Biochemist: The target is bacterial NADH dehydrogenase subunit C: MDIETRLQTVESLLQPWTATATHPEANRCDVVIDSQHLHAAVQALKEVGWGYLSAISGLDCAAPAPAEGQPAVEGHLEVLYHFCDGPAVLTIRVSLPYADAILPSVCDLLPYATLYERELMELLGVRIEGTPNSDRLVLPDEWPDGVYPLRKAFTGFAAPATEGKE

The starting design is an 81-residue minibinder: GLSEEEFARELREYIRENQEEFKRLVRENPEEFAEIAREYRREVESGEPFLMSFTEFKALMFKKQGYPFKFYDLMKRWKNR

Predicted complex (target, then binder):
């Protein structure tokens, strides 16, 4: 089965839950799916055996500082579920507001996803309902709560920038 | 290769045996960890699908510095199945 056929198959399969579909490259299909539909979409992939989950990644899409006199525009988080079926790559993209960054777990469908779900929670600050293990995987126990290394606000443990008093 | 159940079991056991070492490396190398986090974010932001989890990327980056991690090897066996 060639790459184009694999991608057309998965796009048709996920169409009931897809808000937007794009093909950034010949071997890629990106679909935007709302968080409430994520589990159903992954279930459909599992049932037909389309590929495997290669990674869950997260982006902090922080808004730039507003121009003077303009209202602030709030950023958001994006979570990317990358599935690979041979050379074909499907990405399910889910947008989440900072205040309500909640996803359903997919571990009941893909038990190995626990690795990706645990790191997403601790590194980006997403809450994942129904995940089997919420314990820290990467960050030490003394790491401060609310400090997420993959958010744009995180610059490390350098001295605070407040020292510009002259 | 590995079945999904076999991979999930081996992954859980590997994490159980090694996660304290992962955490120790972060505790002892906070500036290096911050660089790894920035590099990973840059890769994800590039717009290309970055098919490596943060944990795989961290294991690779520490492996290049001479720290022996078998985690990267487990993930390769799974993804090459």
């Amino acid at each position: 089965m060639d790459i184009e056929t694999r991608l057309q198959t998965v796009e048709s399969l996920l169409q009931p839950w897809t808000a937007t579909a794009t093909h950034p490259e010949a071997n890629r299909c990106d679909v935007v799916i709302d968080s409430q539909h994520l589990h159903a979409a992954v279930q459909a992939l599992k049932e037909v055996g389309w590929g495997y989950l290669s990674a869950i990644s997260g982006l902090d899409c922080a808004a730039p500082a507003p121009a003077e006199g303009q209202p602030a525009v709030e950023g958001h988080l994006e979570v990317l579920y990358h599935f690979c079926d041979g050379p074909a790559v499907l990405t399910i993209r889910v947008s989440l507001p900072y205040a309500d960054a909640i996803l359903p777990s997919v571990c009941d469908l893909l038990p190995y996803a626990t690795l990706y779900e645990r790191e997403l929670m601790e590194l980006l600050g997403v809450r994942i309902e129904g995940t089997p293990n919420s314990d820290r995987l990467v960050l030490p126990d003394e790491w401060p709560d609310g400090v997420y290394p993959l958010r744009k606000a995180f610059t490390g443990f350098a001295a605070p920038a407040t020292e510009g008093k002259e | 290769g590995l079945s999904e159940e076999e991979f999930a079991r081996e992954l859980r056991e590997y994490i159980r045996e090694n996660q304290e070492e992962f955490k120790r490396l972060v505790r002892e190398n906070p500036e290096e960890f911050a660089e790894i986090a920035r590099e990973y974010r840059r890769e994800v932001e590039s717009g290309e699908p970055f098919l490596m989890s943060f944990t795989e990327f961290k294991a690779l980056m520490f492996k290049k510095q001479g720290y022996p991690f078998k985690f990267y090897d487990l993930m390769k066996r799974w993804k090459n199945r």

How does it sit?

Structural biologist: Its four helices and a loop cover a broad surface. Helices 1, 3 and 4 meet the target around Y112, L115 and E119. Helices 1 and 2 follow the target's long loop from R136 to T155, while the binder's loop lies against the target's strands. All structures and binding effects here are computed, not experimental findings.

Biochemist: The first variant has L to Y at position 11, F to W at 54 and E to R at 56. Should I worry about binding?

Structural biologist: Yes, it is predicted to worsen greatly. In helix 1, L11 rests against target Y112 and L115; tyrosine trades Y112 for Y116 and hydrogen-bonds to target E119. In helix 3, W54 loses a backbone hydrogen bond to E119, and R56 gives up the glutamate's faint contacts. The binder also repositions, perhaps to accommodate two larger rings.

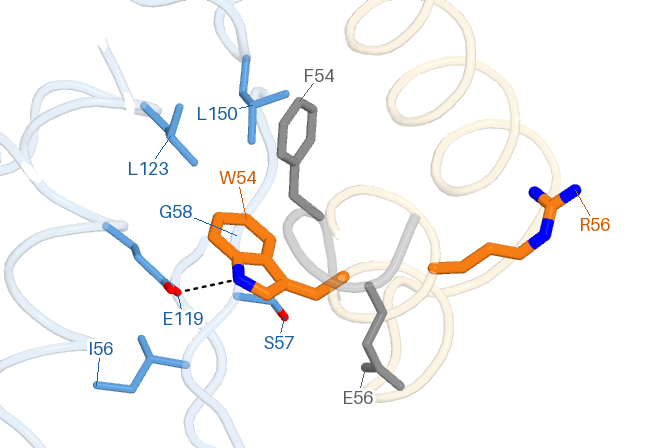
F to W at 54 and E to R at 56 near target S57, E119, L123 and L150, with the old binder overlaid on the new pose, old side chains gray, new ones orange and target residues blue. These views use one predicted model apiece and draw its polar contacts as dashes; only those that persist from model to model count as bonds in the text.

Biochemist: Up, down or flat: binding after F to W at position 54 alone?

Structural biologist: Down, in the prediction. Binder F54 nestles against target L123 and L150. Tryptophan keeps L123 and the backbone bond to E119, but leans against E119 and leaves L150. This hydrophobic spot seems better sized for the smaller ring.

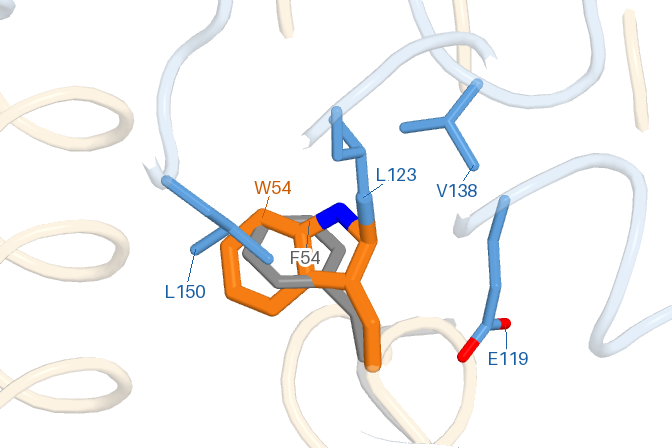
F to W at 54, with target E119, L123, V138 and L150.

Biochemist: Does K to L at position 23 sacrifice binding strength?

Structural biologist: Yes, predicted strength falls. From helix 1, lysine hydrogen-bonds to the backbone of target R136 and forms a salt bridge with D141. Leucine can do neither, and settles against target P140, W143 and F157 as the binder shifts. Those polar links probably help hold helix 1 in register.

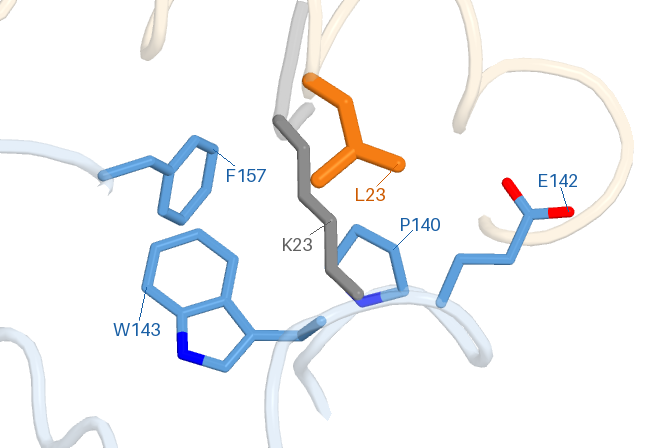
K to L at 23 near target P140, W143 and F157, with the old binder overlaid on the new pose.

Biochemist: With L to A at position 11, does the binder become less sticky?

Structural biologist: Yes, much less sticky in the model. Alanine is too short to reach target Y112 or L115, and binder E4 and W78 also lose Y112. The leucine appears to support a whole hydrophobic cluster.

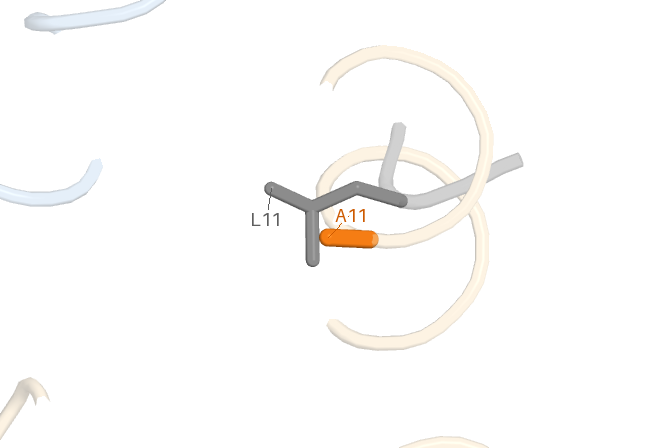
L to A at 11, with the old binder overlaid on the new pose and no target residue close enough to draw.

Biochemist: Say whether K to L at position 58, F to Y at 62 and M to L at 75 together hurt or help.

Structural biologist: They help predicted binding, and this becomes the parent sequence. In helix 3, L58 touches target V138 as lysine did, while neither ring at 62 engages the target. In helix 4, L75 loses methionine's hold on target L115. Binder F22 and K23 gain V138, though F33 loses it. Removing a charge beside a nonpolar valine may be favorable, but no substitution can be credited alone.

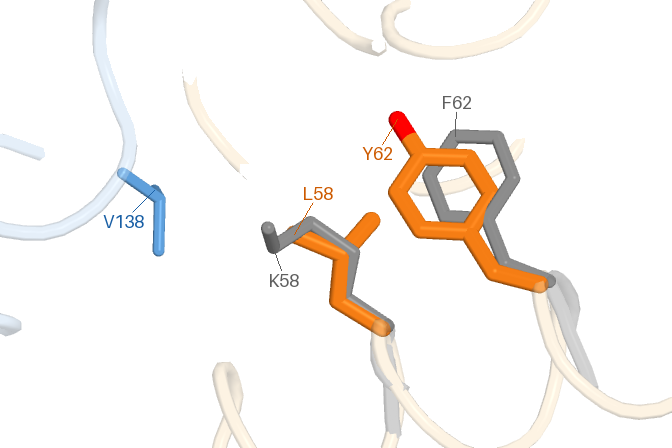
K to L at 58 and F to Y at 62, with target V138.

Biochemist: How would V to I at position 26 change engagement?

Structural biologist: Computed engagement is essentially unchanged, so valine stays. This helix 1 residue lies against target P140 and W143. Isoleucine, one carbon larger, also reaches V138, without evident benefit.

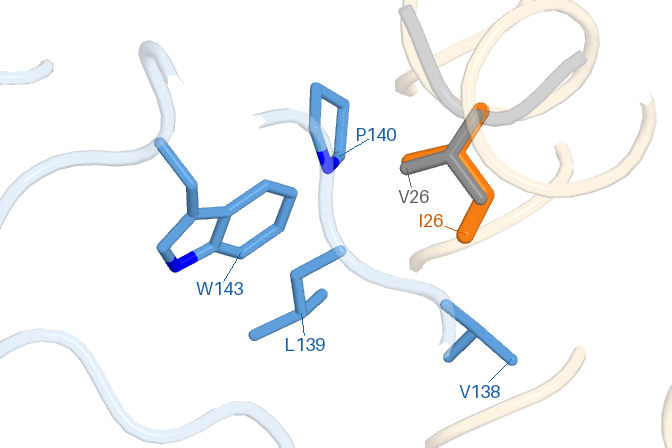
V to I at 26, with target V138, P140 and W143.

Biochemist: I'm worried N to D at position 18 might wreck binding. Should I be?

Structural biologist: No, it is predicted to enhance it, and D18 joins the parent sequence. Neither side chain at this helix 1 position has a lasting contact with the target. Binder T55 gains target L137, while a few contacts elsewhere disappear, including binder L11 with target L115. The contacts don't explain the improvement.

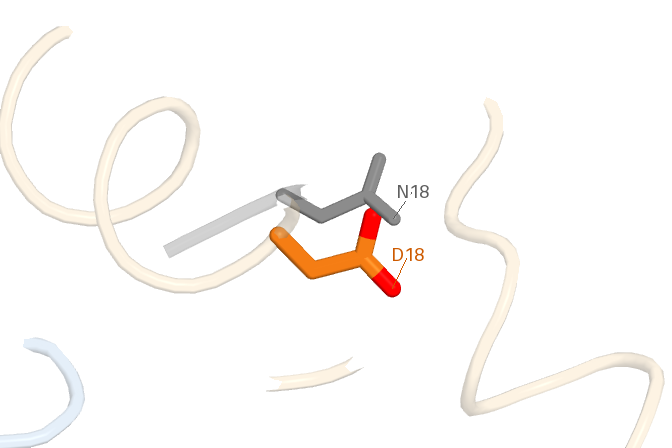
N to D at 18, with no target residue close enough to draw.

Biochemist: Up, down or flat after M to F at position 52?

Structural biologist: Predicted binding is flat, and methionine stays. Both side chains in this binder loop only graze target A55 and S57, so the ring presumably finds little to grip.

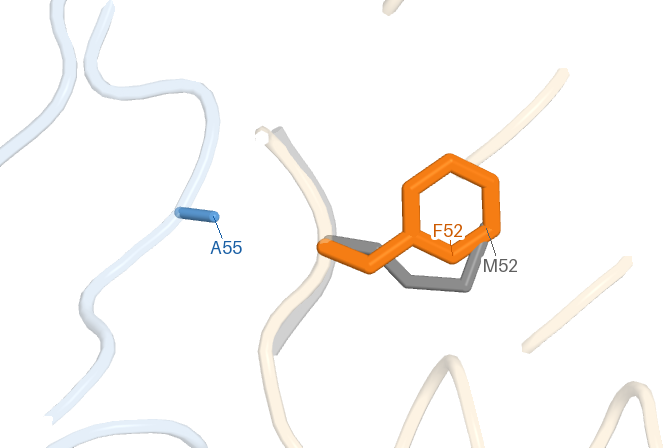
M to F at 52, with target A55.

Biochemist: Does combining L to P at position 11, R to I at 41 and E to D at 56 sacrifice strength?

Structural biologist: Yes, the predicted loss is large. P11 abandons target Y112, and proline tends to disrupt helices. In helix 2, I41 keeps target L150 but cannot reproduce arginine's hydrogen bonds to the R151 and F154 backbone. D56 merely brushes target Y116. Position 11 is a likely contributor, given the alanine result, but isn't isolated here.

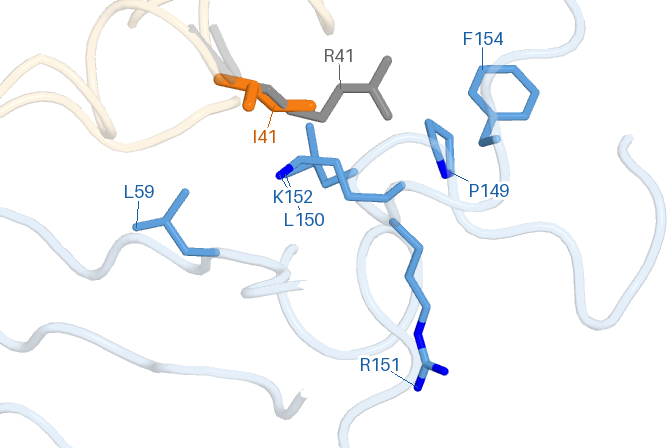
R to I at 41, with target L150, R151 and F154.

Biochemist: With A to R at position 34, is the binder less sticky?

Structural biologist: No, about equally sticky in the prediction, so alanine remains. From helix 2 it touches target F154, and arginine extends to T155 and G156 as well. Draping a flexible side chain over this loop apparently adds little.

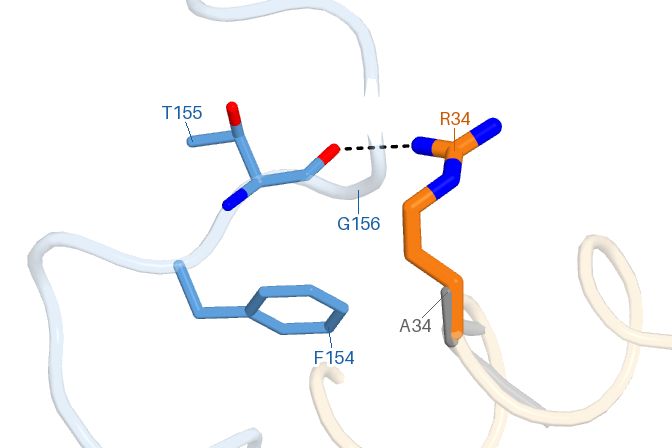
A to R at 34, with target F154, T155 and G156.

Biochemist: Does G to D at position 47 hurt or help?

Structural biologist: Neither, by the model, and glycine is kept. This loop residue hydrogen-bonds to target R28 through its backbone, which aspartate does too. The added negative charge forms no salt bridge with that arginine.

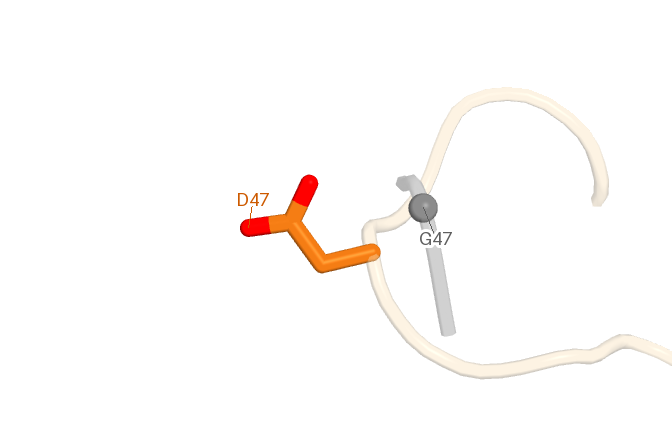
G to D at 47, with no target residue close enough to draw.

Biochemist: How would I to L at position 15, V to W at 26 and L to F at 75 change engagement?

Structural biologist: They weaken predicted engagement, although each touches more of the target. L15, in helix 1, adds target L137, W26 adds F157, and F75 settles onto L115 and Y116. Meanwhile binder Q19 swaps its hydrogen bond with target R118 for backbone partners, and binder K23 loses R136. The extra bulk may disturb helix 1's polar contacts.

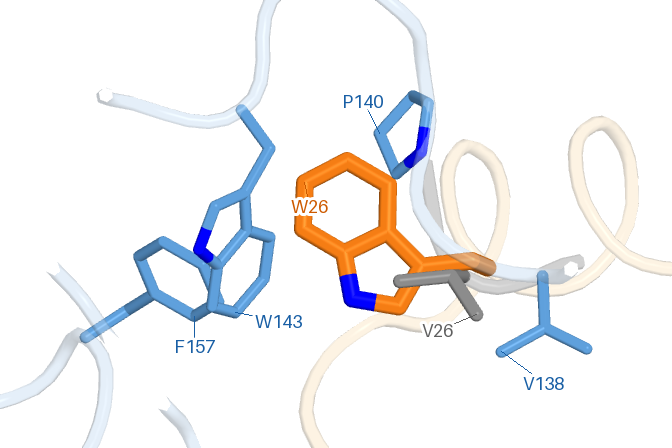
V to W at 26, with target P140, W143 and F157.

Biochemist: Should I worry about L to I at position 51?

Structural biologist: No, it seems to leave predicted binding alone, and leucine stays. Both isomers reach from the binder's loop to target H82 and V89, suggesting that this strand surface accepts either branching pattern.

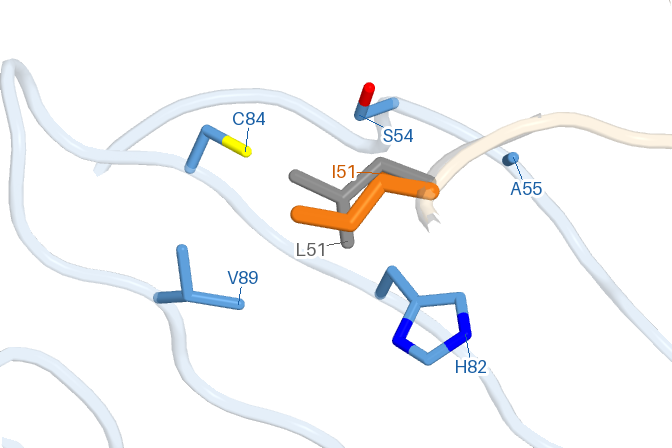
L to I at 51, with target H82, C84 and V89.

Biochemist: Up, down or flat with Q to L at position 19, F to Y at 33 and T to L at 55?

Structural biologist: Computed binding goes down. L19 loses the hydrogen bond to target R118. In helix 3, L55 loses threonine's side-chain bond to target E119 and its contact with L115. Y33, in helix 2, keeps target L139, W143 and P149, while binder K23 lets go of R136 and P140. Depriving two charged target residues of partners is a plausible cause.

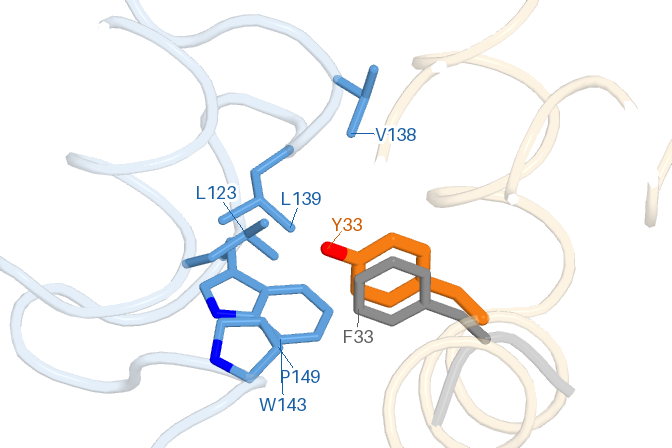
F to Y at 33, with target L139, W143 and P149.

Biochemist: Do P to V at position 30, Y to Q at 40 and K to R at 79 sacrifice strength?

Structural biologist: Yes, predicted strength drops. In helix 2, V30 makes firmer contact with target F157, but Q40 largely gives up tyrosine's hydrogen bond to S57 and its packing against L150. In helix 4, R79 keeps target Y52 and adds a hydrogen bond to S54. Losing the tyrosine looks costliest, though that is an inference from a combined change.

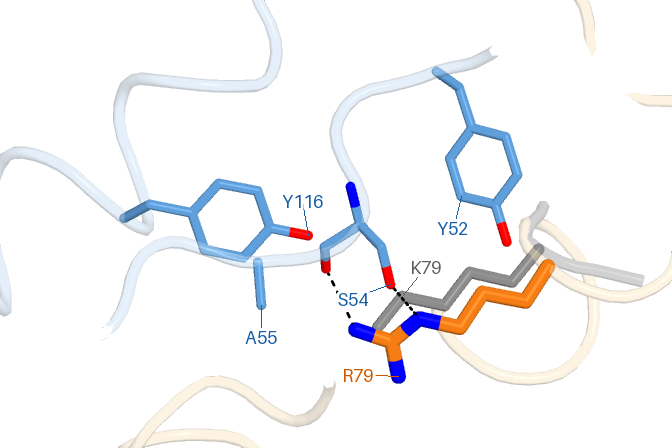
K to R at 79, with target Y52 and S54.

Biochemist: Is the variant with L to I at position 75 less sticky?

Structural biologist: No, it is modelled as about equally sticky, and leucine remains. Both side chains only skim target L115 and Y116, so their shape probably matters little to the interface.

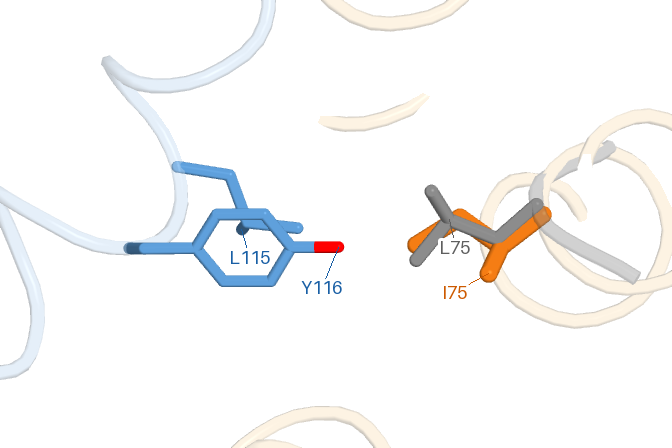
L to I at 75, with target L115 and Y116.

Biochemist: Say whether R to Y at position 41 hurts or helps.

Structural biologist: Neither, in the prediction, so arginine stays. Tyrosine keeps target L150, adds L59 and K152, and hydrogen-bonds to the backbone of D60 and L150 instead of R151 and F154. One set of backbone bonds seems to compensate for the other.

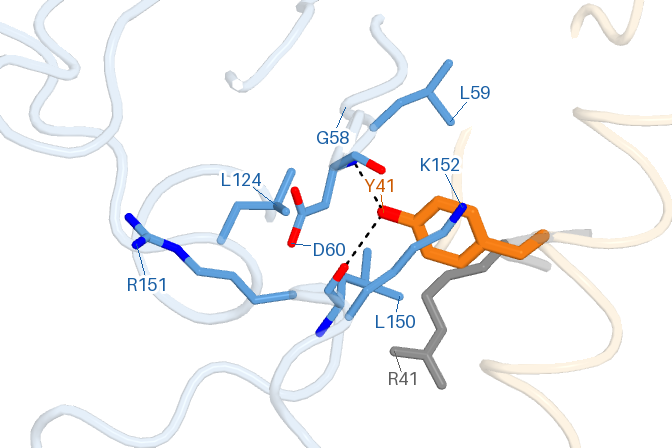
R to Y at 41, with target L59, D60, L150, R151 and K152.

Biochemist: Which design comes out best overall?

Structural biologist: The one with N to D at position 18, K to L at 58, F to Y at 62 and M to L at 75. It is predicted to bind far better than the start, with a confidently modelled interface.

Its sequence is: GLSEEEFARELREYIREDQEEFKRLVRENPEEFAEIAREYRREVESGEPFLMSFTEFLALMYKKQGYPFKFYDLLKRWKNR

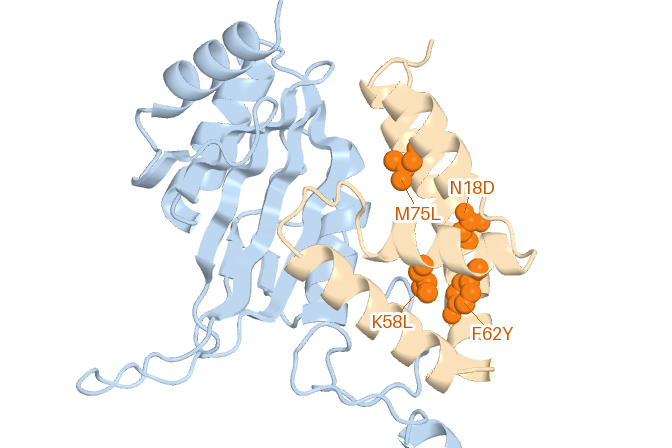
The final complex, with the target pale blue, the binder pale orange and side chains that differ from the start as orange spheres.

Biochemist: What does this target want from a binder?

Structural biologist: The predictions favor well-fitted hydrophobic side chains: leucine at binder position 11 against target Y112, and phenylalanine at 54 against target L123 and L150. They favor lysine at 23, bonded to the target's R136 backbone. Less directly, from combined variants, they support Q19 for target R118, T55 for target E119, Y40 for target S57 and L150, and L58 beside target V138, together with Y62 and L75. Aspartate at 18 is favored without touching the target.

Position 41 accepts arginine or tyrosine, both able to bond to the target's backbone. Positions 26, 51 and 75 tolerate isoleucine, and 34, 47 and 52 each tolerate the replacement tried. The predictions argue against shrinking L11, enlarging F54 or swapping hydrogen-bonding side chains for purely greasy ones, and extra contact alone is no promise of better binding.